Reading a minibinder's interface through its mutants

The target is a DUF501 domain-containing protein from Synergistales, possibly a single domain of the full protein.

Target sequence: MSCRRFDDSLVLAVARRCFWGFPQVILCDPMGPSGPFPTTFWLTCPYLDRLCGTLEGEGAVRCLEGFLVDRREAWIAYHEEAVLLRLALLGARGAFVRRFRPRLWEGLRGGVGGVRLQDRPRVKCLHLQVASWLGRGRHPGEAWLRSRLGPLDCDDPEGRPCGGVCP

Starting binder: MKKKSKLYKELYKILEDFKNGKISKKELRKKVKKAIRENPDLDEENEVLKAIIALIDEIVDPEDADDVLKVLKRYI

This is the structural model for those sequences.
């Protein structure tokens, strides 16, 4: 049994547990065995994962980008903070990576989900924004996210893979 | 934010001095430790401040201050 989408060795901590006590968001190591991993927070809740996918099919990414236009300064600050948080997770490895692995270092300087800062807000996927929001406890789009997501916890985790290994 | 703004301004000045060669790495560490100590009721849950402190501890060259200075500038 393998989950090809996520390497368990990247998990530094559980950043948030759902009402039922299962990991909802995890904190990821920016230095994976296969190279840089610029995704700091990863959504592990199957309920939220499916909800994000459904909302994306309804155009949520574009809607969130539009909401963030009016909050551009907060988005820029949030983006820059995300870089700082990711680089800090390197700890003592940081000086070595910066000096001897400059391509890797530059690969870690993207914002949420590794997305580079641009003149207008860019959202790669809703999953990464929700993971960042719930892992950090704040997001410039959180009013919109809270309204569109509704309940953050499923009604019944029984028979679902949230007790399993994946992501 | 008044307390955070004061500390962020101090850290910005200290890091700017280090980047410009006005203080050594040893002086940087000493001044940062003092600034943090003088602000004891900081919210320990402030993830950005924790990251700033952690990155400052890993500074080796003046260029290492660049990412921290960029973020600090938004708070001052």
């Amino acid at each position: 049994m393998s989950c090809r989408r996520f390497d368990d060795s990247l998990v530094l901590a559980v950043a948030r547990r759902c009402f039922w006590g299962f990991p909802q968001v995890i904190l990821c190591d920016p230095m994976g065995p296969s190279g840089p991993f610029p995704t700091t927070f990863w959504l592990t809740c199957p309920y939220l994962d499916r909800l994000c996918g459904t909302l994306e099919g309804e155009g949520a990414v574009r809607c969130l980008e539009g909401f963030l236009v009016d909050r551009r300064e907060a988005w820029i600050a949030y983006h820059e903070e995300a870089v700082l948080l990711r680089l800090a997770l390197l700890g003592a490895r940081g000086a070595f990576v910066r000096r001897f692995r400059p391509r890797l270092w530059e690969g870690l300087r993207g914002g949420v989900g590794g997305v580079r800062l641009q003149d207008r807000p860019r959202v790669k996927c809703l999953h990464l924004q929700v993971a960042s929001w719930l892992g950090r406890g704040r997001h410039p789009g959180e009013a919109w996210l809270r309204s569109r997501l509704g309940p953050l916890d499923c009604d019944d985790p029984e028979g679902r893979p949230c007790g399993g290994v994946c992501p | 934010m008044k307390k955070k703004s004061k500390l962020y301004k101090e850290l910005y000045k200290i890091l700017e001095d280090f980047k410009n060669g006005k203080i050594s790495k040893k002086e940087l560490r000493k001044k940062v430790k003092k600034a943090i100590r003088e602000n004891p009721d900081l919210d320990e849950e402030n993830e950005v401040l924790k990251a700033i402190i952690a990155l400052i501890d890993e500074i080796v060259d003046p260029e290492d201050a660049d990412d921290v200075l960029k973020v600090l500038k938004r708070y001052i």

Every structure and every change in binding described here is a computer prediction, and none is an experimental observation.

The first mutant is V68F. The binder's Val68 sits in helix 4 and only grazes the target's Leu84. The substitution falls far behind the starting design in the prediction, so the start remains our baseline, the best design so far. With phenylalanine here, the model cannot place the binder reliably. A larger hydrophobic side chain might seem a way to firm up a faint contact, but there is probably too little room for a rigid ring.

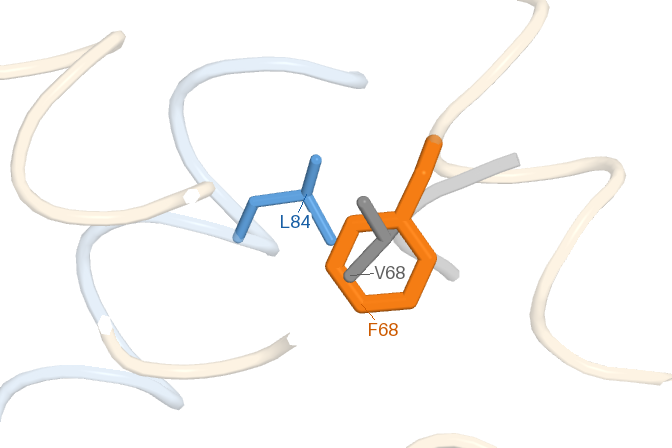
V68F beside the target's Leu84, with the old side chain in gray, the new one in orange and the target in blue. Dashes in these pictures mark polar contacts in a single prediction; a bond that most other predictions lack is treated as absent in the text.

Next come I53L and E58Q, both in binder helix 3. Ile53 has no lasting contact with the target, while Glu58 rests against the target's Gly91. The pair comes out level in the prediction and is not kept. Leu53 also stays off the interface. Gln58 hydrogen bonds to the backbone of the target's Leu87 and Gly91, lies against Gly94 and hydrogen bonds with Arg98. An amide can donate hydrogen bonds where a carboxylate cannot, yet the added contacts bring no net gain here.

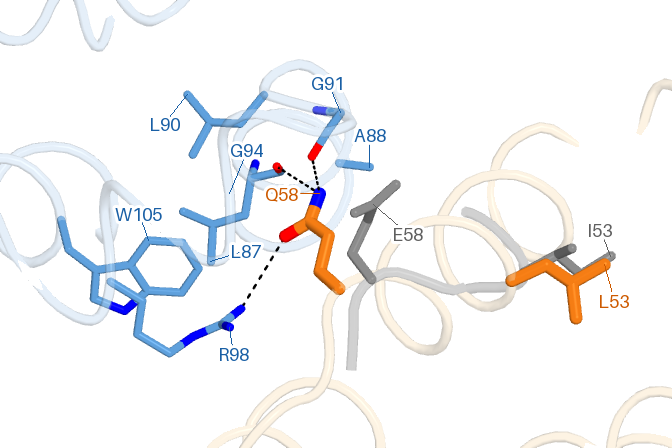
E58Q and I53L, with target residues including Leu87, Gly91, Gly94 and Arg98.

Another helix 3 mutant combines E47S with E58K. The binder's Glu47 brushes the target's Leu85 and Arg136, and Glu58 lies on Gly91. Together these substitutions are expected to hurt badly, and no dependable complex emerges. Removing two acids and adding a base may be unwelcome near target arginines such as Arg98 and Arg136, though either substitution could be responsible.

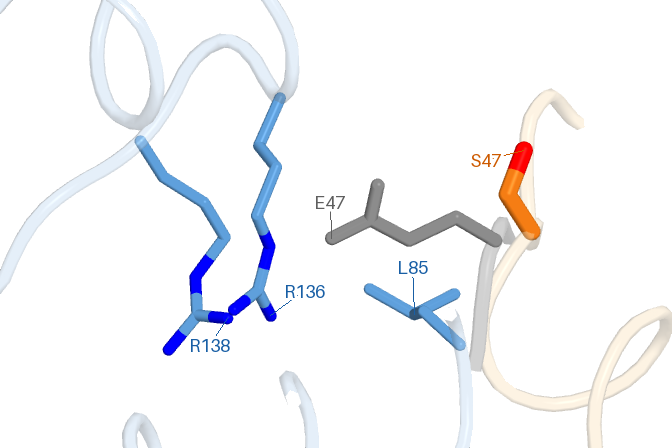
E47S laid onto the baseline's pose, near the target's Leu85, Arg136 and Arg138.

A51D and D64N alter two different kinds of contact. Ala51, in binder helix 3, nestles against the target's Leu84 and Leu85. Asp64, in helix 4, lies against the target's Arg98 and forms a salt bridge with it. The prediction puts this mutant far behind, with no trustworthy binding position. Both substitutions have a plausible cost: one pushes a charge against two leucines, and the other removes the charge that paired with an arginine.

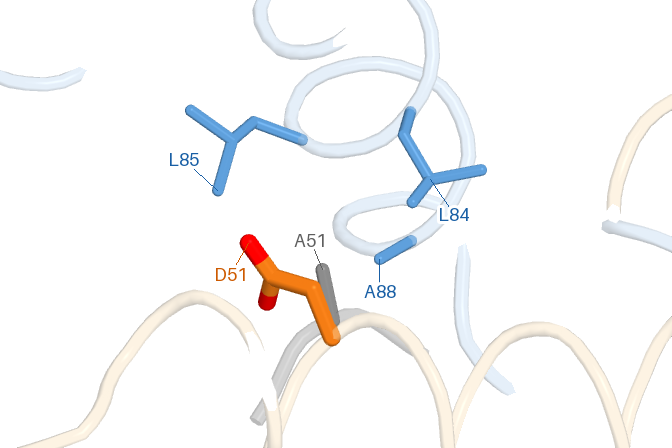
A51D laid onto the baseline's pose, beside the target's Leu84, Leu85 and Ala88.

Y75F changes just one residue, near the end of binder helix 4, where Tyr75 hydrogen bonds to the target's Glu81. It is expected to hurt a great deal, and the model no longer settles on a complex. Phenylalanine is tyrosine without the hydroxyl, so the likely problem is that Glu81 loses its polar partner and faces a bare hydrophobic ring.

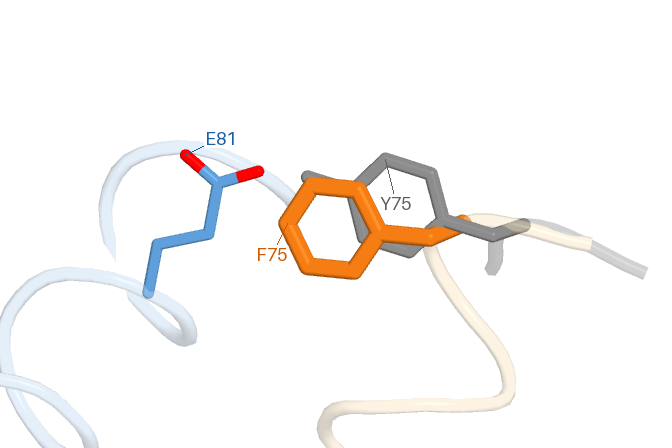
Y75F laid onto the baseline's pose, next to the target's Glu81.

Y75K replaces the same tyrosine, again giving up the hydroxyl that bonds to the target's Glu81. This mutant comes out far ahead in the prediction and becomes the baseline. Lys75 forms a salt bridge with Glu81. Lysine can donate hydrogen bonds as tyrosine does, and it adds an opposite charge on a flexible arm. That suggests an order for this site: a bare ring is poor, a neutral donor is workable, and lysine's charged donor is better.

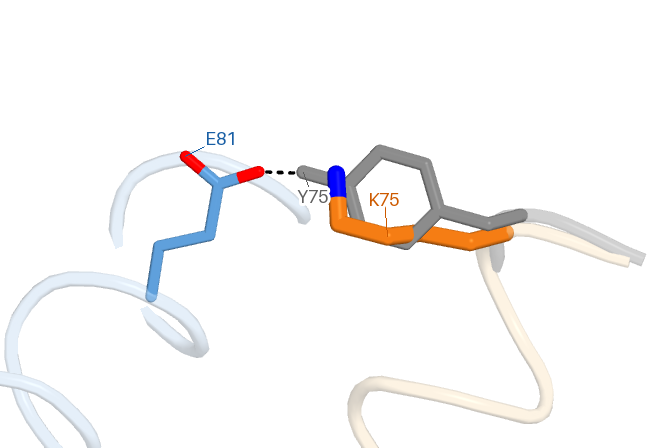
Y75K and the target's Glu81.

On the Lys75 baseline, the next mutant pairs K13P with E58Q. Lys13, in binder helix 1, makes no regular target contact, and Glu58 still sits against the target's Gly91. The mutant comes out behind in the prediction and is dropped. Gln58 again hydrogen bonds to the backbone of the target's Leu87 and Gly91, while Pro13 stays clear of the interface. Proline is the likelier culprit, since it lacks the backbone NH that a helix relies on, but it is not tested alone.

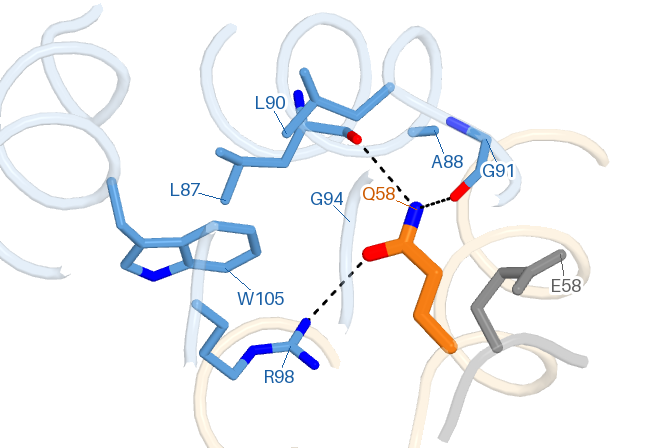
E58Q among target residues including Leu87, Gly91, Gly94 and Arg98.

E63R and R74S both fall in binder helix 4. Glu63 makes a backbone hydrogen bond to the target's Arg98. Arg74 stretches across the target's Ile76, Ala77 and Glu80, forming a salt bridge with Glu80. The pair is expected to hurt severely, and the binder's placement becomes uncertain. Serine is too short to replace that packing and has no charge for the bridge. A new arginine near Arg98 could add repulsion as well.

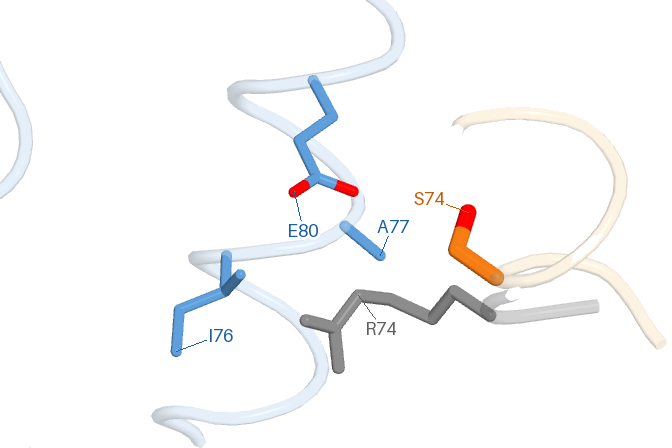
R74S with the target's Ile76, Ala77 and Glu80.

R74N and K75R change neighboring binder residues. Arg74 covers the target's Ile76 and Ala77 and pairs with Glu80, while Lys75 pairs with Glu81. In the prediction this mutant trails the baseline by a wide margin, without a convincing docked structure. Position 75 stays positive, so suspicion falls on the short, neutral Asn74, in line with the serine result. Still, arginine's bulkier tip might also fit poorly at 75.

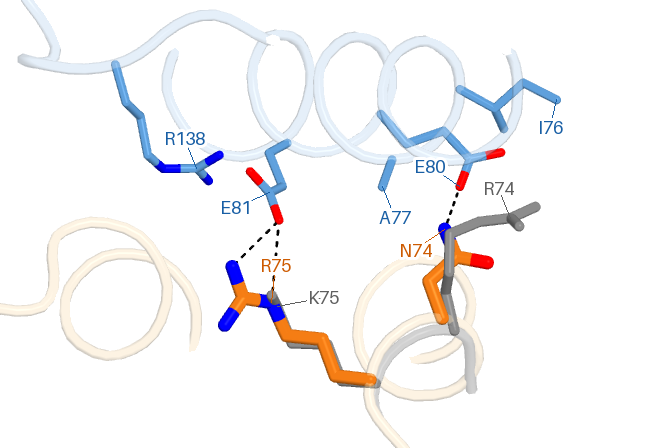
R74N and K75R near the target's Ile76, Ala77, Glu80, Glu81 and Arg138.

Back in binder helix 3, E47L accompanies V48I. In the current baseline, Glu47 lies against the target's Leu85 and Arg136 and makes a salt bridge with the arginine, and Val48 touches Glu81. The pair is expected neither to help nor to hurt, so the baseline stands. Leu47 keeps only the packing on Arg136, and Ile48 touches Glu81 as valine did. The salt bridge at 47 appears dispensable, at least in this combination.

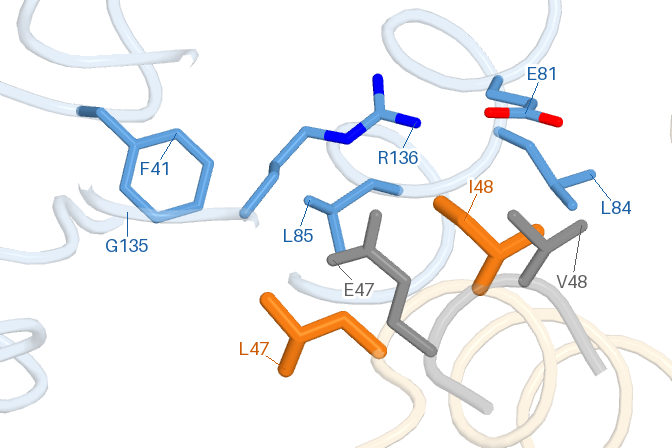
E47L and V48I, with target residues including Glu81, Leu84, Leu85 and Arg136.

E58F and K70Y introduce two aromatic rings. The binder's Glu58 meets the target's Gly91. Lys70, in helix 4, leans on the target's Glu80 but also sits near the like charge of Arg109. This mutant lands far behind in the prediction, and the model finds no secure way to seat it. Any relief from repulsion at Arg109 seems outweighed, perhaps because a ring crowds the interface or because Glu80 loses a positive neighbor.

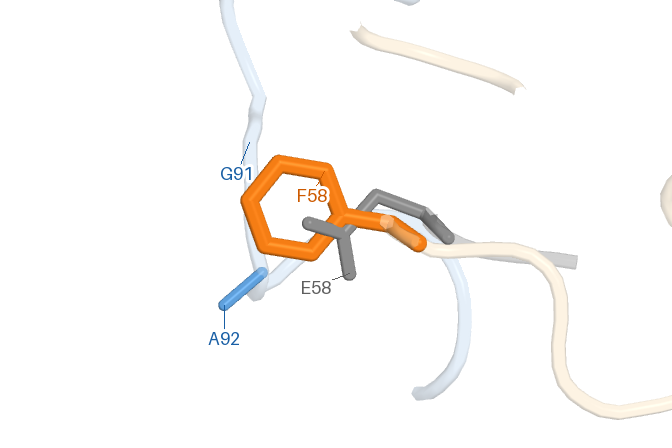
E58F beside the target's Gly91 and Ala92.

E58Q returns, this time with I59F. The binder's Glu58 contacts the target's Gly91, while Ile59, in the loop after helix 3, has no consistent target contact. The combination is expected to help, and both substitutions join the baseline. Gln58 hydrogen bonds to the backbone of the target's Leu87 and Gly91 and rests on Gly91 and Gly94. Phe59 stays off the target, and the binder's Ile52 loses its contact with Leu84. Glutamine seems to suit this stretch of backbone, but it has now appeared in level, worse and better mutants, so it cannot take the credit alone. Phe59 may contribute through the binder's own packing.

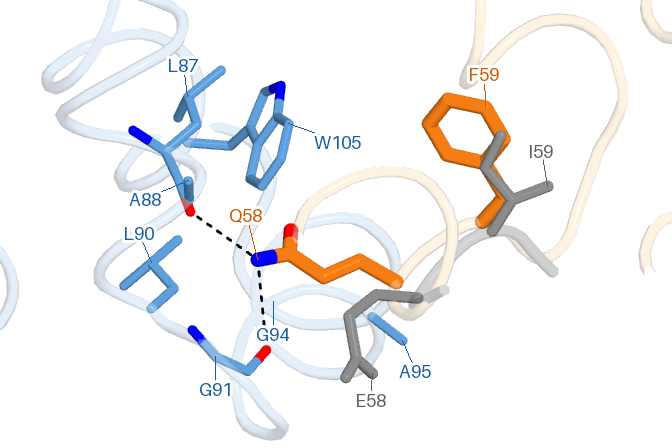
E58Q and I59F near target residues including Leu87, Gly91, Gly94 and Ala95.

K4E and S5A lie in binder helix 1, where neither Lys4 nor Ser5 has a persistent target contact. The mutant comes out ahead in the prediction, and both substitutions are carried forward. The new residues do not engage the target either. Elsewhere, the binder's Val68 now packs against the target's Leu84, while Gln58 loses its bond to Leu87 and its contact with Gly94. These shifts do not clearly explain the gain. The helix may simply be steadier, since alanine favors helices and glutamate suits their N-terminal end.

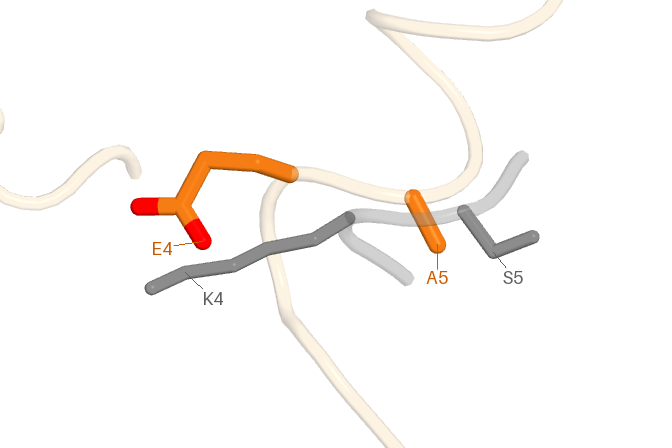
K4E and S5A, with the old binder laid onto the new pose and no target residue near enough to draw.

K34Q and E38D change binder helix 2, where Lys34 and Glu38 also stay away from the target. The prediction is essentially unchanged, and the pair is not adopted. Gln34 and Asp38 form no lasting target contacts, and this part of the binder seems to tolerate swaps between polar residues.

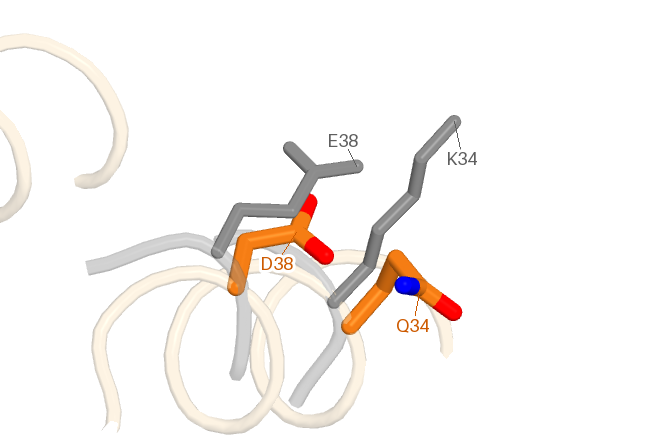
K34Q and E38D, with no target residue close enough to appear.

E63L and K75Q revisit binder helix 4. Glu63 now only skims the target's Arg98, and Lys75 holds its salt bridge with Glu81. The pair is expected to hurt considerably. Leu63 makes a backbone hydrogen bond to Arg98 and the binder's Gln58 gains packing on Gly91, but Gln75 scarcely reaches Glu81. The lost salt bridge is the likeliest cause, consistent with the earlier gain from Y75K, although Leu63 may share the blame.

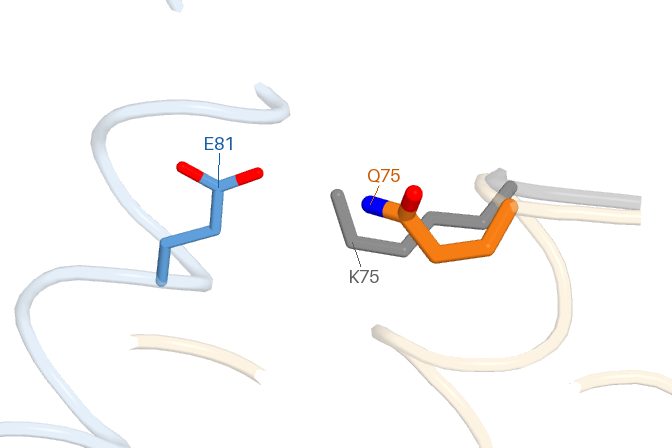
K75Q and the target's Glu81.

D67K reverses a charge in binder helix 4, where Asp67 forms a salt bridge with the target's Arg109. The prediction leaves it far behind the baseline, with no reliable bound arrangement. An attraction has probably become a repulsion, made worse by the binder's Lys70 already sitting near the same arginine.

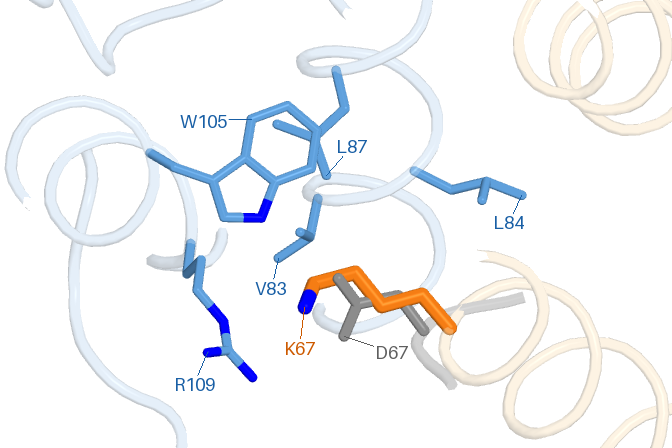
D67K among the target's Val83, Leu84, Leu87, Trp105 and Arg109.

The best design overall carries K4E, S5A, E58Q, I59F and Y75K. It comes out far ahead of the start in the prediction, and its modelled interface is confident.

Final binder: MKKEAKLYKELYKILEDFKNGKISKKELRKKVKKAIRENPDLDEENEVLKAIIALIDQFVDPEDADDVLKVLKRKI

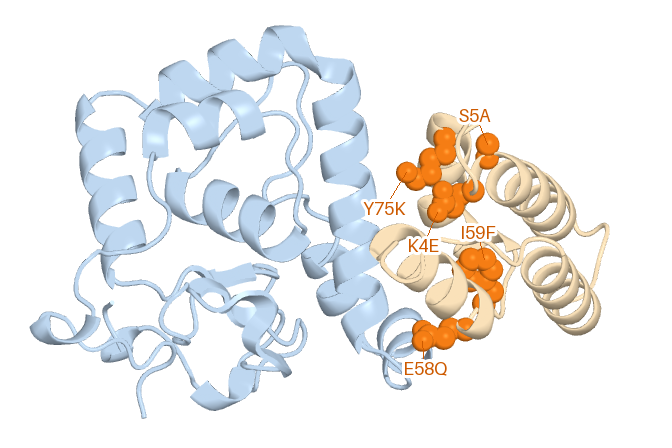
The final complex, with the target in pale blue, the binder in pale orange and the side chains that differ from the start as orange spheres.

For this target, the predictions favor a compact hydrophobic center flanked by matched charges, supplied mainly by binder helices 3 and 4. In the final model, the binder's Ala51, Ile52, Leu55, Val68 and Val71 all meet the target's Leu84, with Ala51 also reaching Leu85 and Leu55 reaching Leu87 and Ala88. Small or medium aliphatic side chains appear to suit this patch. Phenylalanine at 68 is disfavored, and a charge at 51 is suspect.

On one side, the target's acids call for long, positive side chains. The binder's Lys75 against Glu81 is the best-supported gain, and Arg74 pairs with Glu73 and Glu80 while covering Ile76 and Ala77. On the other side, the target's arginines call for acids: the binder's Asp67 pairs with Arg109, Asp64 with Arg98 and Arg99, and Asp61 with Arg99. Glutamine at binder position 58 offers a hydrogen bond to the backbone of the target's Gly91, though its separate benefit is unproven.

The predictions argue most directly against a bare ring at binder position 75, added bulk at 68 and a positive charge at 67. From paired substitutions, they also advise against shortening Arg74, neutralizing Asp64, putting lysine or phenylalanine at 58, or placing proline in helix 1.